The target is a protein containing a pilus formation protein N-terminal domain, from the Bacteroidota/Chlorobiota group.

Target sequence: MRKQRMAYTRSLCGRPVLAATLLVASMGVVQRAAAQVYGSDSHTVTVTVATINVIQVSAGSVSLTITGAGVVAGQDQMSVVDQSTSLLWGTNSSNRKITVSTNLVGALFTLRLVALNPTQGTAMPEVVLSTVANDLLVNVGRTSGSCMLRYTGVALASQGTGTDSHTVTFTISN

The starting design is an 81-residue helical minibinder: QSEEEEKEIEEIVEELMEPFKELLKAGSGKEKQKKFKKFQKKLQKTLKKRGPKMSDEQFAKFLIRWFQRMREEIEKQKKKQ

Predicted structure:
Amino acid sequence: MRKQRMAYTRSLCGRPVLAATLLVASMGVVQRAAAQVYGSDSHTVTVTVATINVIQVSAGSVSLTITGAGVVAGQDQMSVVDQSTSLLWGTNSSNRKITVSTNLVGALFTLRLVALNPTQGTAMPEVVLSTVANDLLVNVGRTSGSCMLRYTGVALASQGTGTDSHTVTFTISN
Amino acid sequence: QSEEEEKEIEEIVEELMEPFKELLKAGSGKEKQKKFKKFQKKLQKTLKKRGPKMSDEQFAKFLIRWFQRMREEIEKQKKKQ
Repeated sequence: MRKQRMAYTRSLCGRPVLAATLLVASMGVVQRAAAQVYGSDSHTVTVTVATINVIQVSAGSVSLTITGAGVVAGQDQMSVVDQSTSLLWGTNSSNRKITVSTNLVGALFTLRLVALNPTQGTAMPEVVLSTVANDLLVNVGRTSGSCMLRYTGVALASQGTGTDSHTVTFTISN
Repeated sequence: QSEEEEKEIEEIVEELMEPFKELLKAGSGKEKQKKFKKFQKKLQKTLKKRGPKMSDEQFAKFLIRWFQRMREEIEKQKKKQ
């Protein structure tokens, strides 16, 4: 019995999807010398739907300017919040998570981030961004989802002035 | 069959693009939050209504098409700034 293996990575459709989903029949054959036997043959058609994991942010930059406005005498900590950006993701799989990191080593000031009002999944507690990826959202399943991002910049007045430039990277994975 | 699938995906994407564009155009603060909630509500409603009817292949095509369209719109907004 000869087994024929033909693997496809993609449905090759110039025709109705139902016709492409209806398998091309596969059969083995035994030949008889009498020639009154109808012949047949078969092959394997494999159709695979690729795993999709996509993620993007709604804006190219966020600017946080920390001032001493509203700081009372004796307080050192100053902060500012931005909620102007959204995170958008999509997956056709289960058990996904979203992590976040910054490229900036030795940041002068603290940058915190939390996901707000996710359409699916569980937002993790607010994280301090670092070069080590932290979980932002977990238990993400098959969806197209979104959330708002809340950045909080924190500085101590004793730290003086300066500017941090972060490239913040969001990653959807398992 | 395949034409019906692609037509449905385009319809879903078009329905989502309008509130998404409004979200991107919103300036700041409370208006931005309001537009985000409208977009998110539309997305959730659309996925609840139409998502279960999609096969795995249709959903993958939807994700690709939807994210391509959003990326294009985000890039347009960057060029206007």

The site is a surface of β-strands and adjoining loops. On the target, Val54, Gln56, Leu88 and Gly90 lie near its middle, Ser58, Ser84 and Ser86 toward one side, and Asn92, Arg142, Thr143 and Ser144 toward the other. The binder meets it mainly through its second and third helices. Nothing here was measured: all structures and effects on binding are computational predictions. Each step is compared with the current lead, the best design up to that point, and every substitution is in the binder.

The first step, Lys49→Glu/Met70→Tyr, is computed to be favorable. Position 49, in helix 2, has no lasting contact with the target in either form. In helix 3, Met70 rests on target Leu88, and the tyrosine keeps that contact while also reaching Gln56. A broad ring spanning neighboring strands is a plausible source of the gain, although the charge reversal may contribute. This variant becomes the current lead.

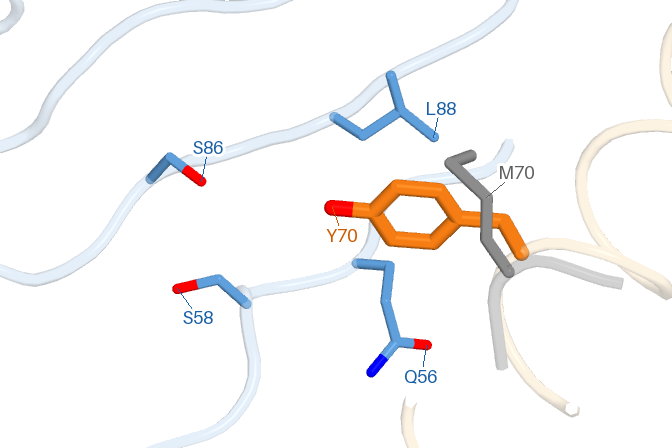
Met70→Tyr beside target Gln56, Ser58, Ser86 and Leu88, with the old side chain gray, the new one orange and target residues blue. The close-ups each come from a single predicted structure, whose polar contacts are dashed; some don't hold up in repeat predictions, and the text doesn't count them.

Phe59→Gln/Leu63→Asn is computed to be strongly unfavorable, and the binder can no longer be placed with confidence. In the lead, these helix 3 residues cover adjoining patches of the target: Phe59 lies against Asn92, Arg142 and Thr143, and Leu63 against Ile52 and Gly90 through Asn92. Polar amides probably cannot replace that nonpolar cover.

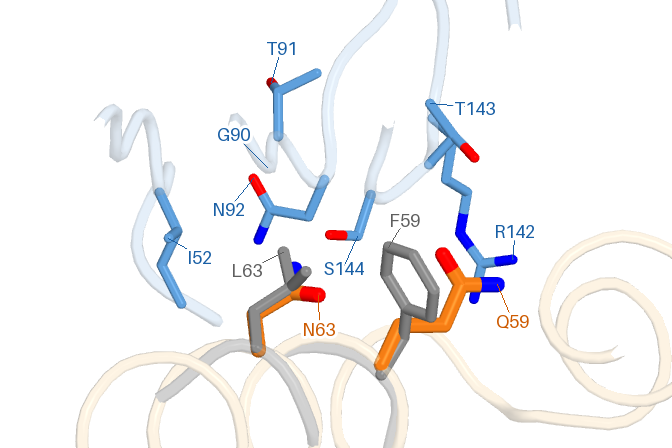
Phe59→Gln/Leu63→Asn laid onto the earlier pose, with target Ile52, Gly90 to Asn92 and Arg142 to Ser144.

For Pro52→Val/Arg71→Ile the computed effect is also very unfavorable, with no reliable binding mode. Binder Pro52 only grazes target Arg142, whereas Arg71 lies along target Gln56 and hydrogen-bonds to it. Isoleucine cannot form that bond, but replacing the proline could equally disturb the binder's shape near the end of helix 2.

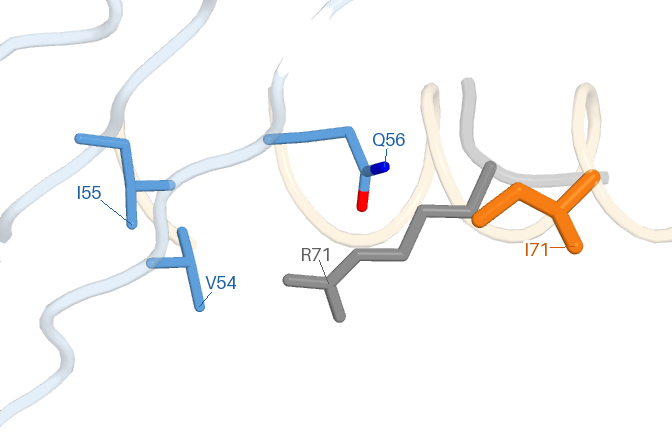
Arg71→Ile laid onto the earlier pose, near target Val54, Ile55 and Gln56.

Gln40→Ile/Leu47→Phe, both in helix 2, is computed to be highly unfavorable and leaves the docking uncertain. Gln40 hydrogen-bonds to the target backbone at Asn117 and Ser146, which a hydrocarbon side chain cannot do. Leu47 sits against target Thr143 and Ser144, where a phenyl ring may be too bulky.

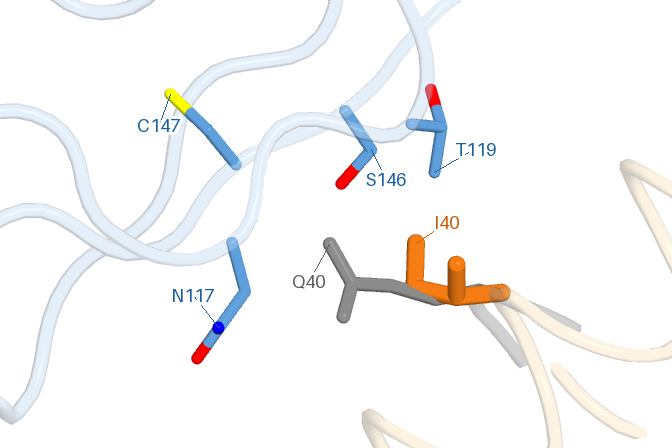
Gln40→Ile laid onto the earlier pose, among target Asn117, Thr119, Ser146 and Cys147.

With Phe36→Ser/Phe39→Gln, the result is computed to be strongly unfavorable. Phe36 spans target Ser86, Cys147 and Met148, of which serine retains only Met148, and glutamine gives up the contact of Phe39 with target Leu88. The backbone bonds made by binder Gln40 disappear too, suggesting that these rings help seat helix 2.

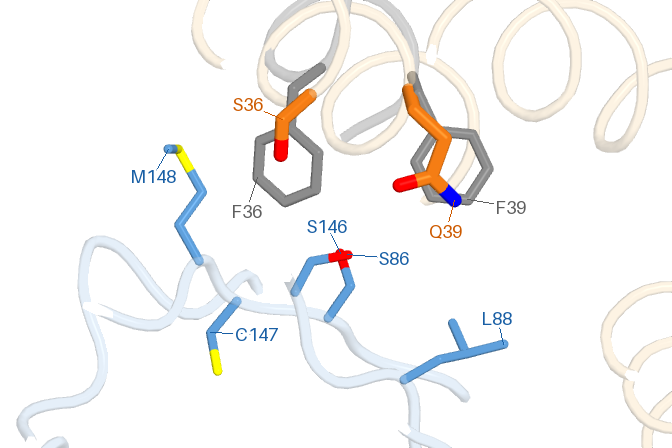
Phe36→Ser/Phe39→Gln with target Ser86, Leu88, Ser146, Cys147 and Met148.

Phe36→Met/Phe67→Asn is computed to be severely unfavorable, yielding no trustworthy model of the complex. In the lead, Phe67 of helix 3 lies across target Val54 to Gln56 and Leu88 to Gly90. A small amide would likely leave this central patch exposed, while methionine preserves the nonpolar character of position 36 but not its flat shape.

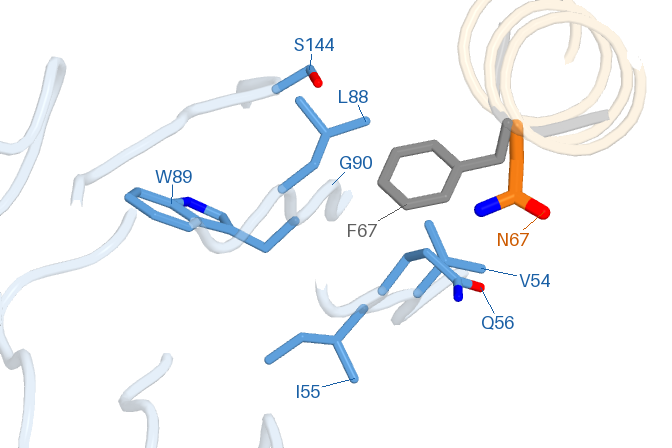
Phe67→Asn laid onto the earlier pose, over target Val54 to Gln56, Leu88 to Gly90 and Ser144.

The seventh step, Leu23→Tyr/Leu47→Asn, is computed to be favorable. Leu23, in helix 1, has no persistent target contact, but tyrosine rests on target Ser86 and hydrogen-bonds to Ser58, Ser86 and the backbone of Ser84 and Ser86. Asn47 exchanges the packing of leucine for a hydrogen bond to the backbone of target Ser144. Both appear to match polar groups to polar margins of the site, though their shares of the gain cannot be separated. The pair is carried forward in the new current lead.

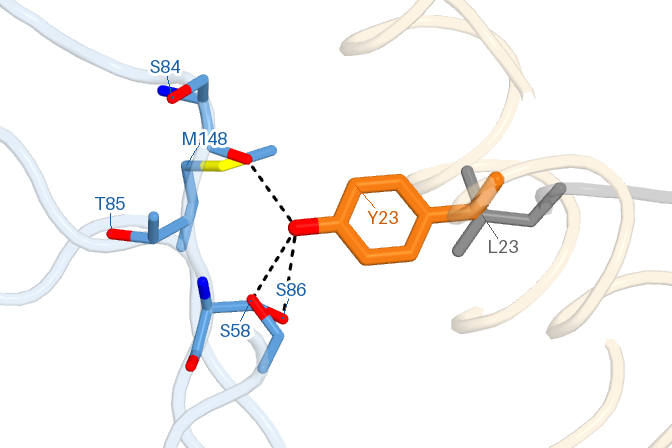
Leu23→Tyr beside target Ser58, Ser84, Thr85, Ser86 and Met148.

Phe62→Leu/Phe67→Leu is computed to be strongly unfavorable. Position 62 loses its contact with target Ser144, as does the hydrogen bond from binder Trp66 to that serine. Leu67 still reaches target Val54 and adds Ile55, so the contacts explain the size of the penalty poorly. The rings may also support the binder's own core.

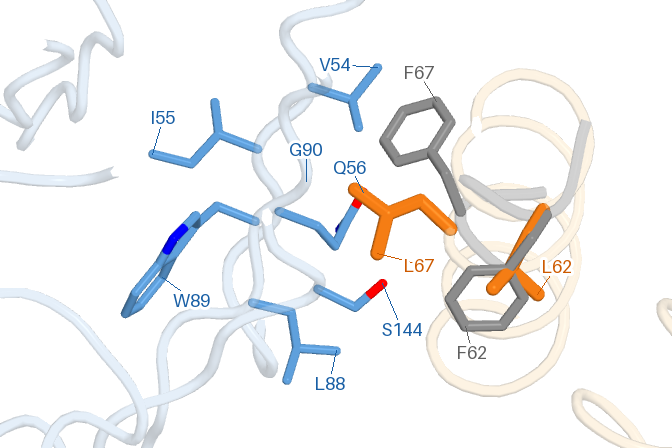
Phe62→Leu/Phe67→Leu with target Val54 to Gln56, Leu88 to Gly90 and Ser144.

For Leu43→Glu/Phe59→Tyr, the computed outcome is unfavorable. Glu43 keeps the leucine's contacts with target Ser144 and Gly145 and adds hydrogen bonds to Thr119 and Ser146, while Tyr59 adds one to the Ser144 backbone. However, the salt bridge between binder Asp56 and target Arg142 is lost. The new bonds may not repay the cost of removing a carboxylate and a hydroxyl from water.

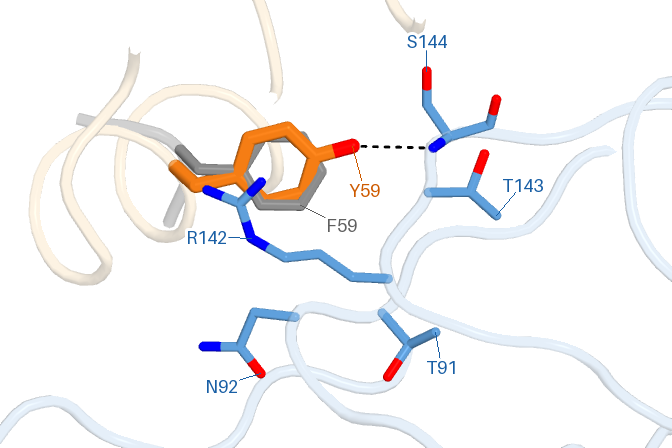
Phe59→Tyr near target Thr91, Asn92, Arg142, Thr143 and Ser144.

Trp66→Leu/Arg71→Lys is computed to be roughly neutral. The tryptophan's hydrogen bond to target Ser144 and the arginine's packing on target Gln56 both dwindle to glancing contacts, and the Asp56 salt bridge lapses. Binder Phe67 gains contact with target Ile55 and Gln56, perhaps in compensation. None of the lost interactions seems indispensable, and the lead is retained.

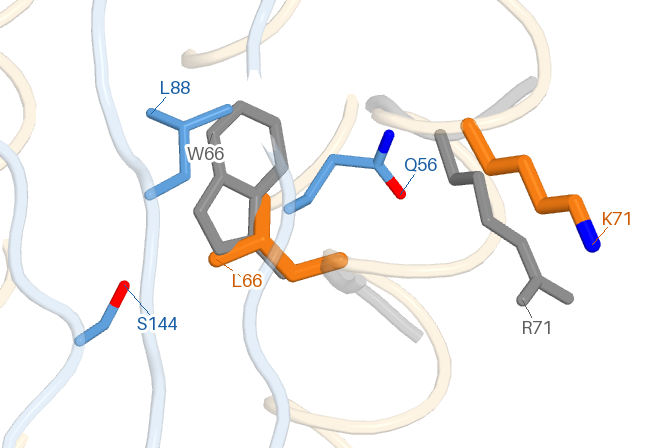
Trp66→Leu/Arg71→Lys with target Gln56, Leu88 and Ser144.

Little computed change follows Ser55→Ala/Arg71→Gln, which is not adopted. Binder position 55, in a loop, merely brushes target Arg142 in either form. Gln71 replaces packing against target Gln56 with a hydrogen bond, suggesting that a long polar side chain serves here without a positive charge.

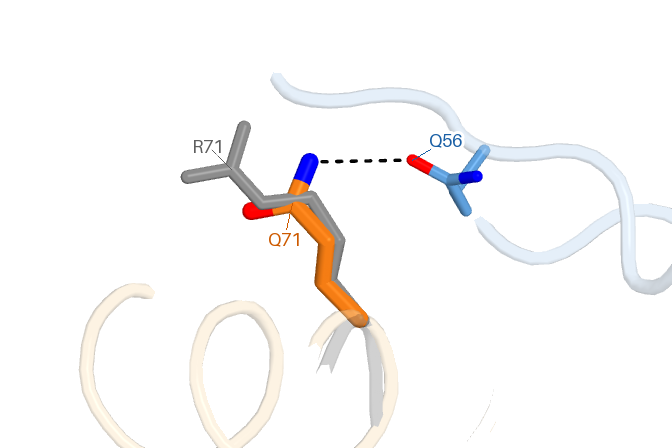
Arg71→Gln beside target Gln56.

Phe39→Tyr/Tyr70→Leu is likewise computed to be neutral, leaving the lead in place. Tyr39 rests on target Leu88 as phenylalanine does, and Leu70 preserves the contacts with target Gln56 and Leu88. Covering these residues may therefore matter more at position 70 than having a ring.

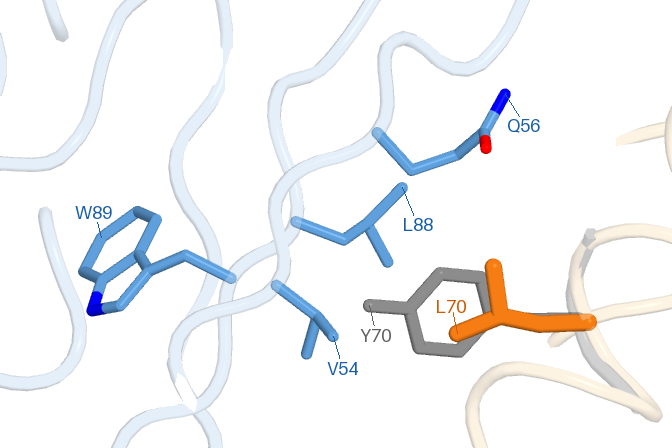
Tyr70→Leu with target Val54, Gln56, Leu88 and Trp89.

Phe67→Tyr/Tyr70→Gly is computed to be unfavorable. Tyr67 keeps target Val54, extends to Ile55 and Gln56, and bonds to the Ile55 backbone. Gly70, however, abandons target Leu88 and scarcely reaches Gln56. Lost packing and the poor helix propensity of glycine are likely causes, though a cost from the added hydroxyl is not excluded.

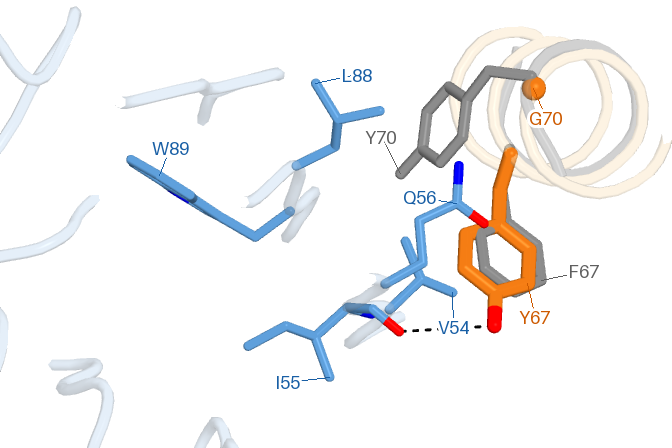
Phe67→Tyr/Tyr70→Gly with target Val54, Ile55, Gln56, Leu88 and Trp89.

A large unfavorable effect is computed for Asp56→Thr/Phe59→Ile. Threonine reduces the salt bridge with target Arg142 to a hydrogen bond, while isoleucine touches the same residues as Phe59. Across the site, binder Tyr23 loses its bonds to target Ser58 and the Ser86 backbone. Two β-branched residues in helix 3 may alter how the whole binder sits.

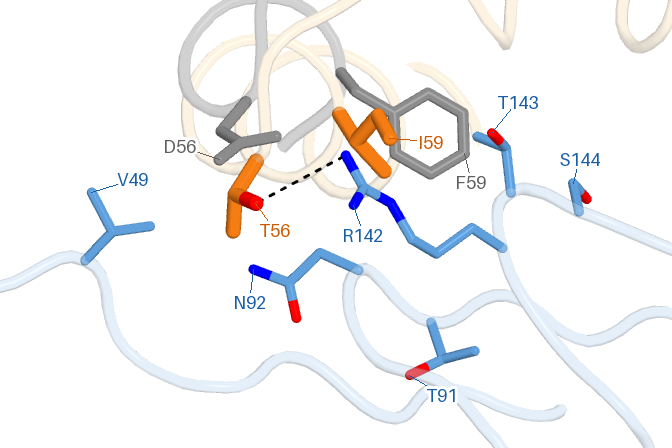
Asp56→Thr/Phe59→Ile with target Val49, Thr91, Asn92 and Arg142 to Ser144.

Phe59→Leu/Ile74→Asn is computed to be very unfavorable. Leucine holds target Asn92 and Arg142 but not Thr143. Further along helix 3, Ile74 packs against target Gln56 and Ser58, whereas asparagine leaves Gln56 and bonds to the backbone of Val57 and Ala59. Binder Tyr23 also loses its bond to Ser58. The new polar contacts apparently cannot offset these losses.

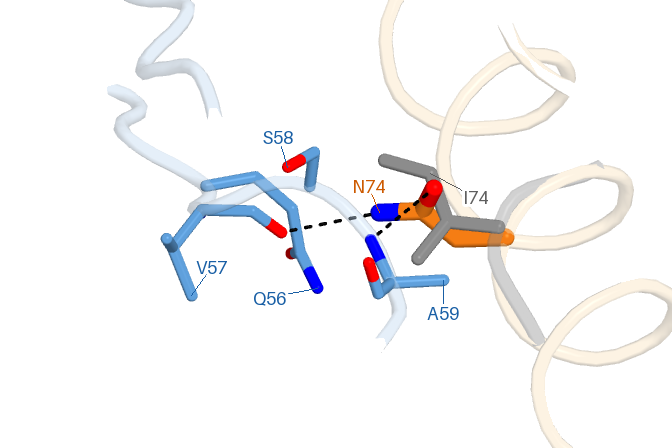
Ile74→Asn beside target Gln56, Val57, Ser58 and Ala59.

The pair Leu43→Thr/Phe59→Thr is computed to be strongly unfavorable. Thr43 keeps target Ser144 but loses Gly145, and Thr59 gains a hydrogen bond to target Arg142 but loses Thr143. Binder Phe62 and Trp66 also release Ser144. The shorter side chains probably leave this stretch of target strand poorly covered.

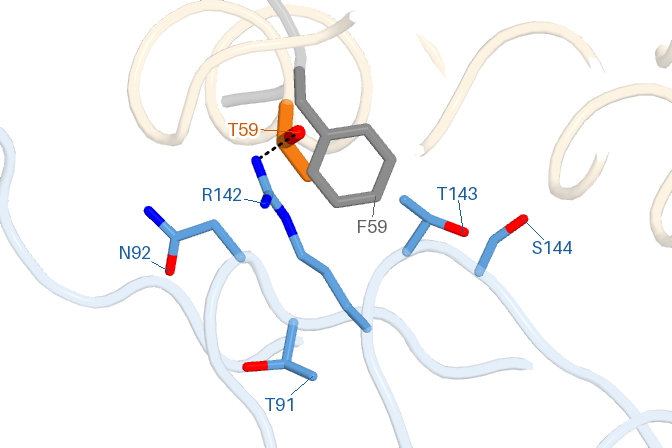
Phe59→Thr near target Thr91, Asn92, Arg142, Thr143 and Ser144.

Phe59→Tyr/Ile74→Pro is computed to carry a large unfavorable effect. Tyr59 again keeps the phenylalanine's contacts and bonds to the backbone of target Ser144. Pro74 loses target Gln56 and Ser58, and binder Tyr23 loses its bonds to Ser58 and Ser84. Proline may distort helix 3, although the tyrosine has not been tested alone.

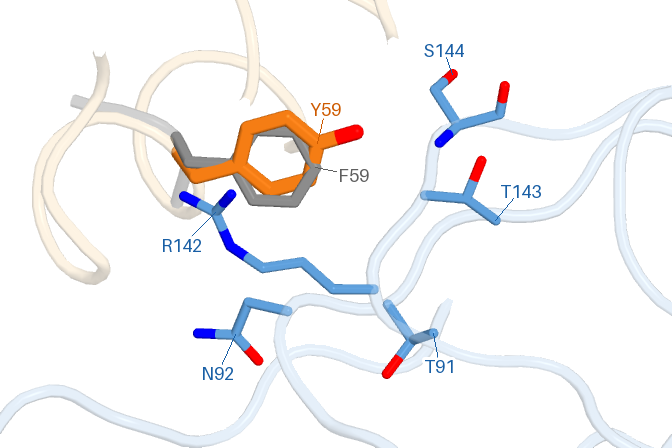
Phe59→Tyr with target Thr91, Asn92, Arg142, Thr143 and Ser144.

Lys32→Glu/Gln33→Phe, in helix 2, is computed to be highly unfavorable. Lys32 rests on target Ser84, which glutamate only skims, and position 33 has just marginal contact near target Gln83 in either form. These local changes seem too small to explain the result. Binder Tyr23 loses its bonds to target Ser58 and the backbone of Ser84 and Ser86, so the damage may be indirect.

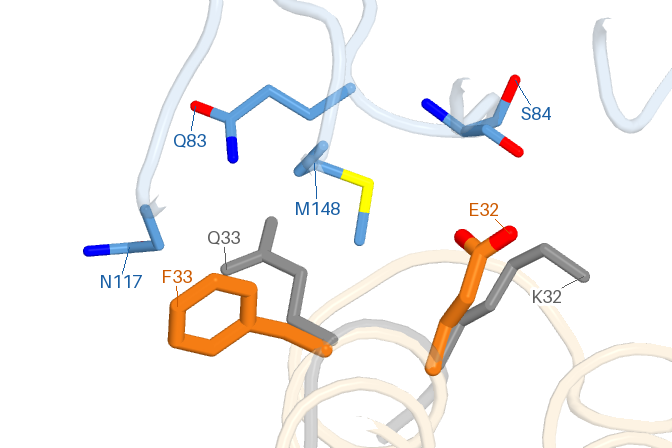
Lys32→Glu/Gln33→Phe with target Gln83, Ser84, Asn117 and Met148.

The best design overall is the lead from the seventh step, carrying Leu23→Tyr/Leu47→Asn/Lys49→Glu/Met70→Tyr. It is computed to be favorable relative to the starting design, and its interface is predicted with confidence.

Final sequence: QSEEEEKEIEEIVEELMEPFKEYLKAGSGKEKQKKFKKFQKKLQKTNKERGPKMSDEQFAKFLIRWFQRYREEIEKQKKKQ

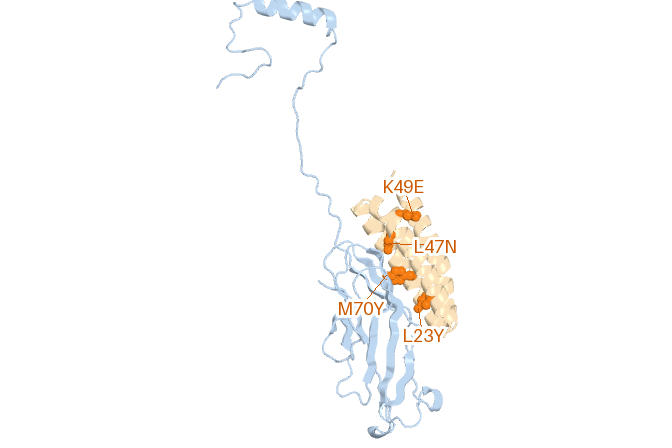
The whole final complex, with the target pale blue, the binder pale orange and side chains that differ from the start as orange spheres.

Because substitutions were tested in pairs, preferences at single positions remain inferences. The predictions favor broad nonpolar cover of the target's strands: binder Phe36 over Ser86, Cys147 and Met148, an aromatic residue at 39 and tyrosine or leucine at 70 over Leu88, and Phe67 over Val54. Binder Leu43, Phe59, Phe62 and Leu63 continue that cover around target Asn92 and Arg142 to Gly145, and Ile74 extends it to Ser58. Every variant replacing Phe59 or Phe67 is computed to be unfavorable. At the margins, the predictions favor hydrogen-bonding side chains, with binder Tyr23 at the target's serine cluster and Gln40 and Asn47 at its exposed backbone, while positions 55, 66 and 71 tolerate some variation. They argue against shrinking the packing residues or exchanging them for amides or charges, even where new hydrogen bonds form, against glycine or proline in helix 3, and against changes that displace Tyr23 from its partners.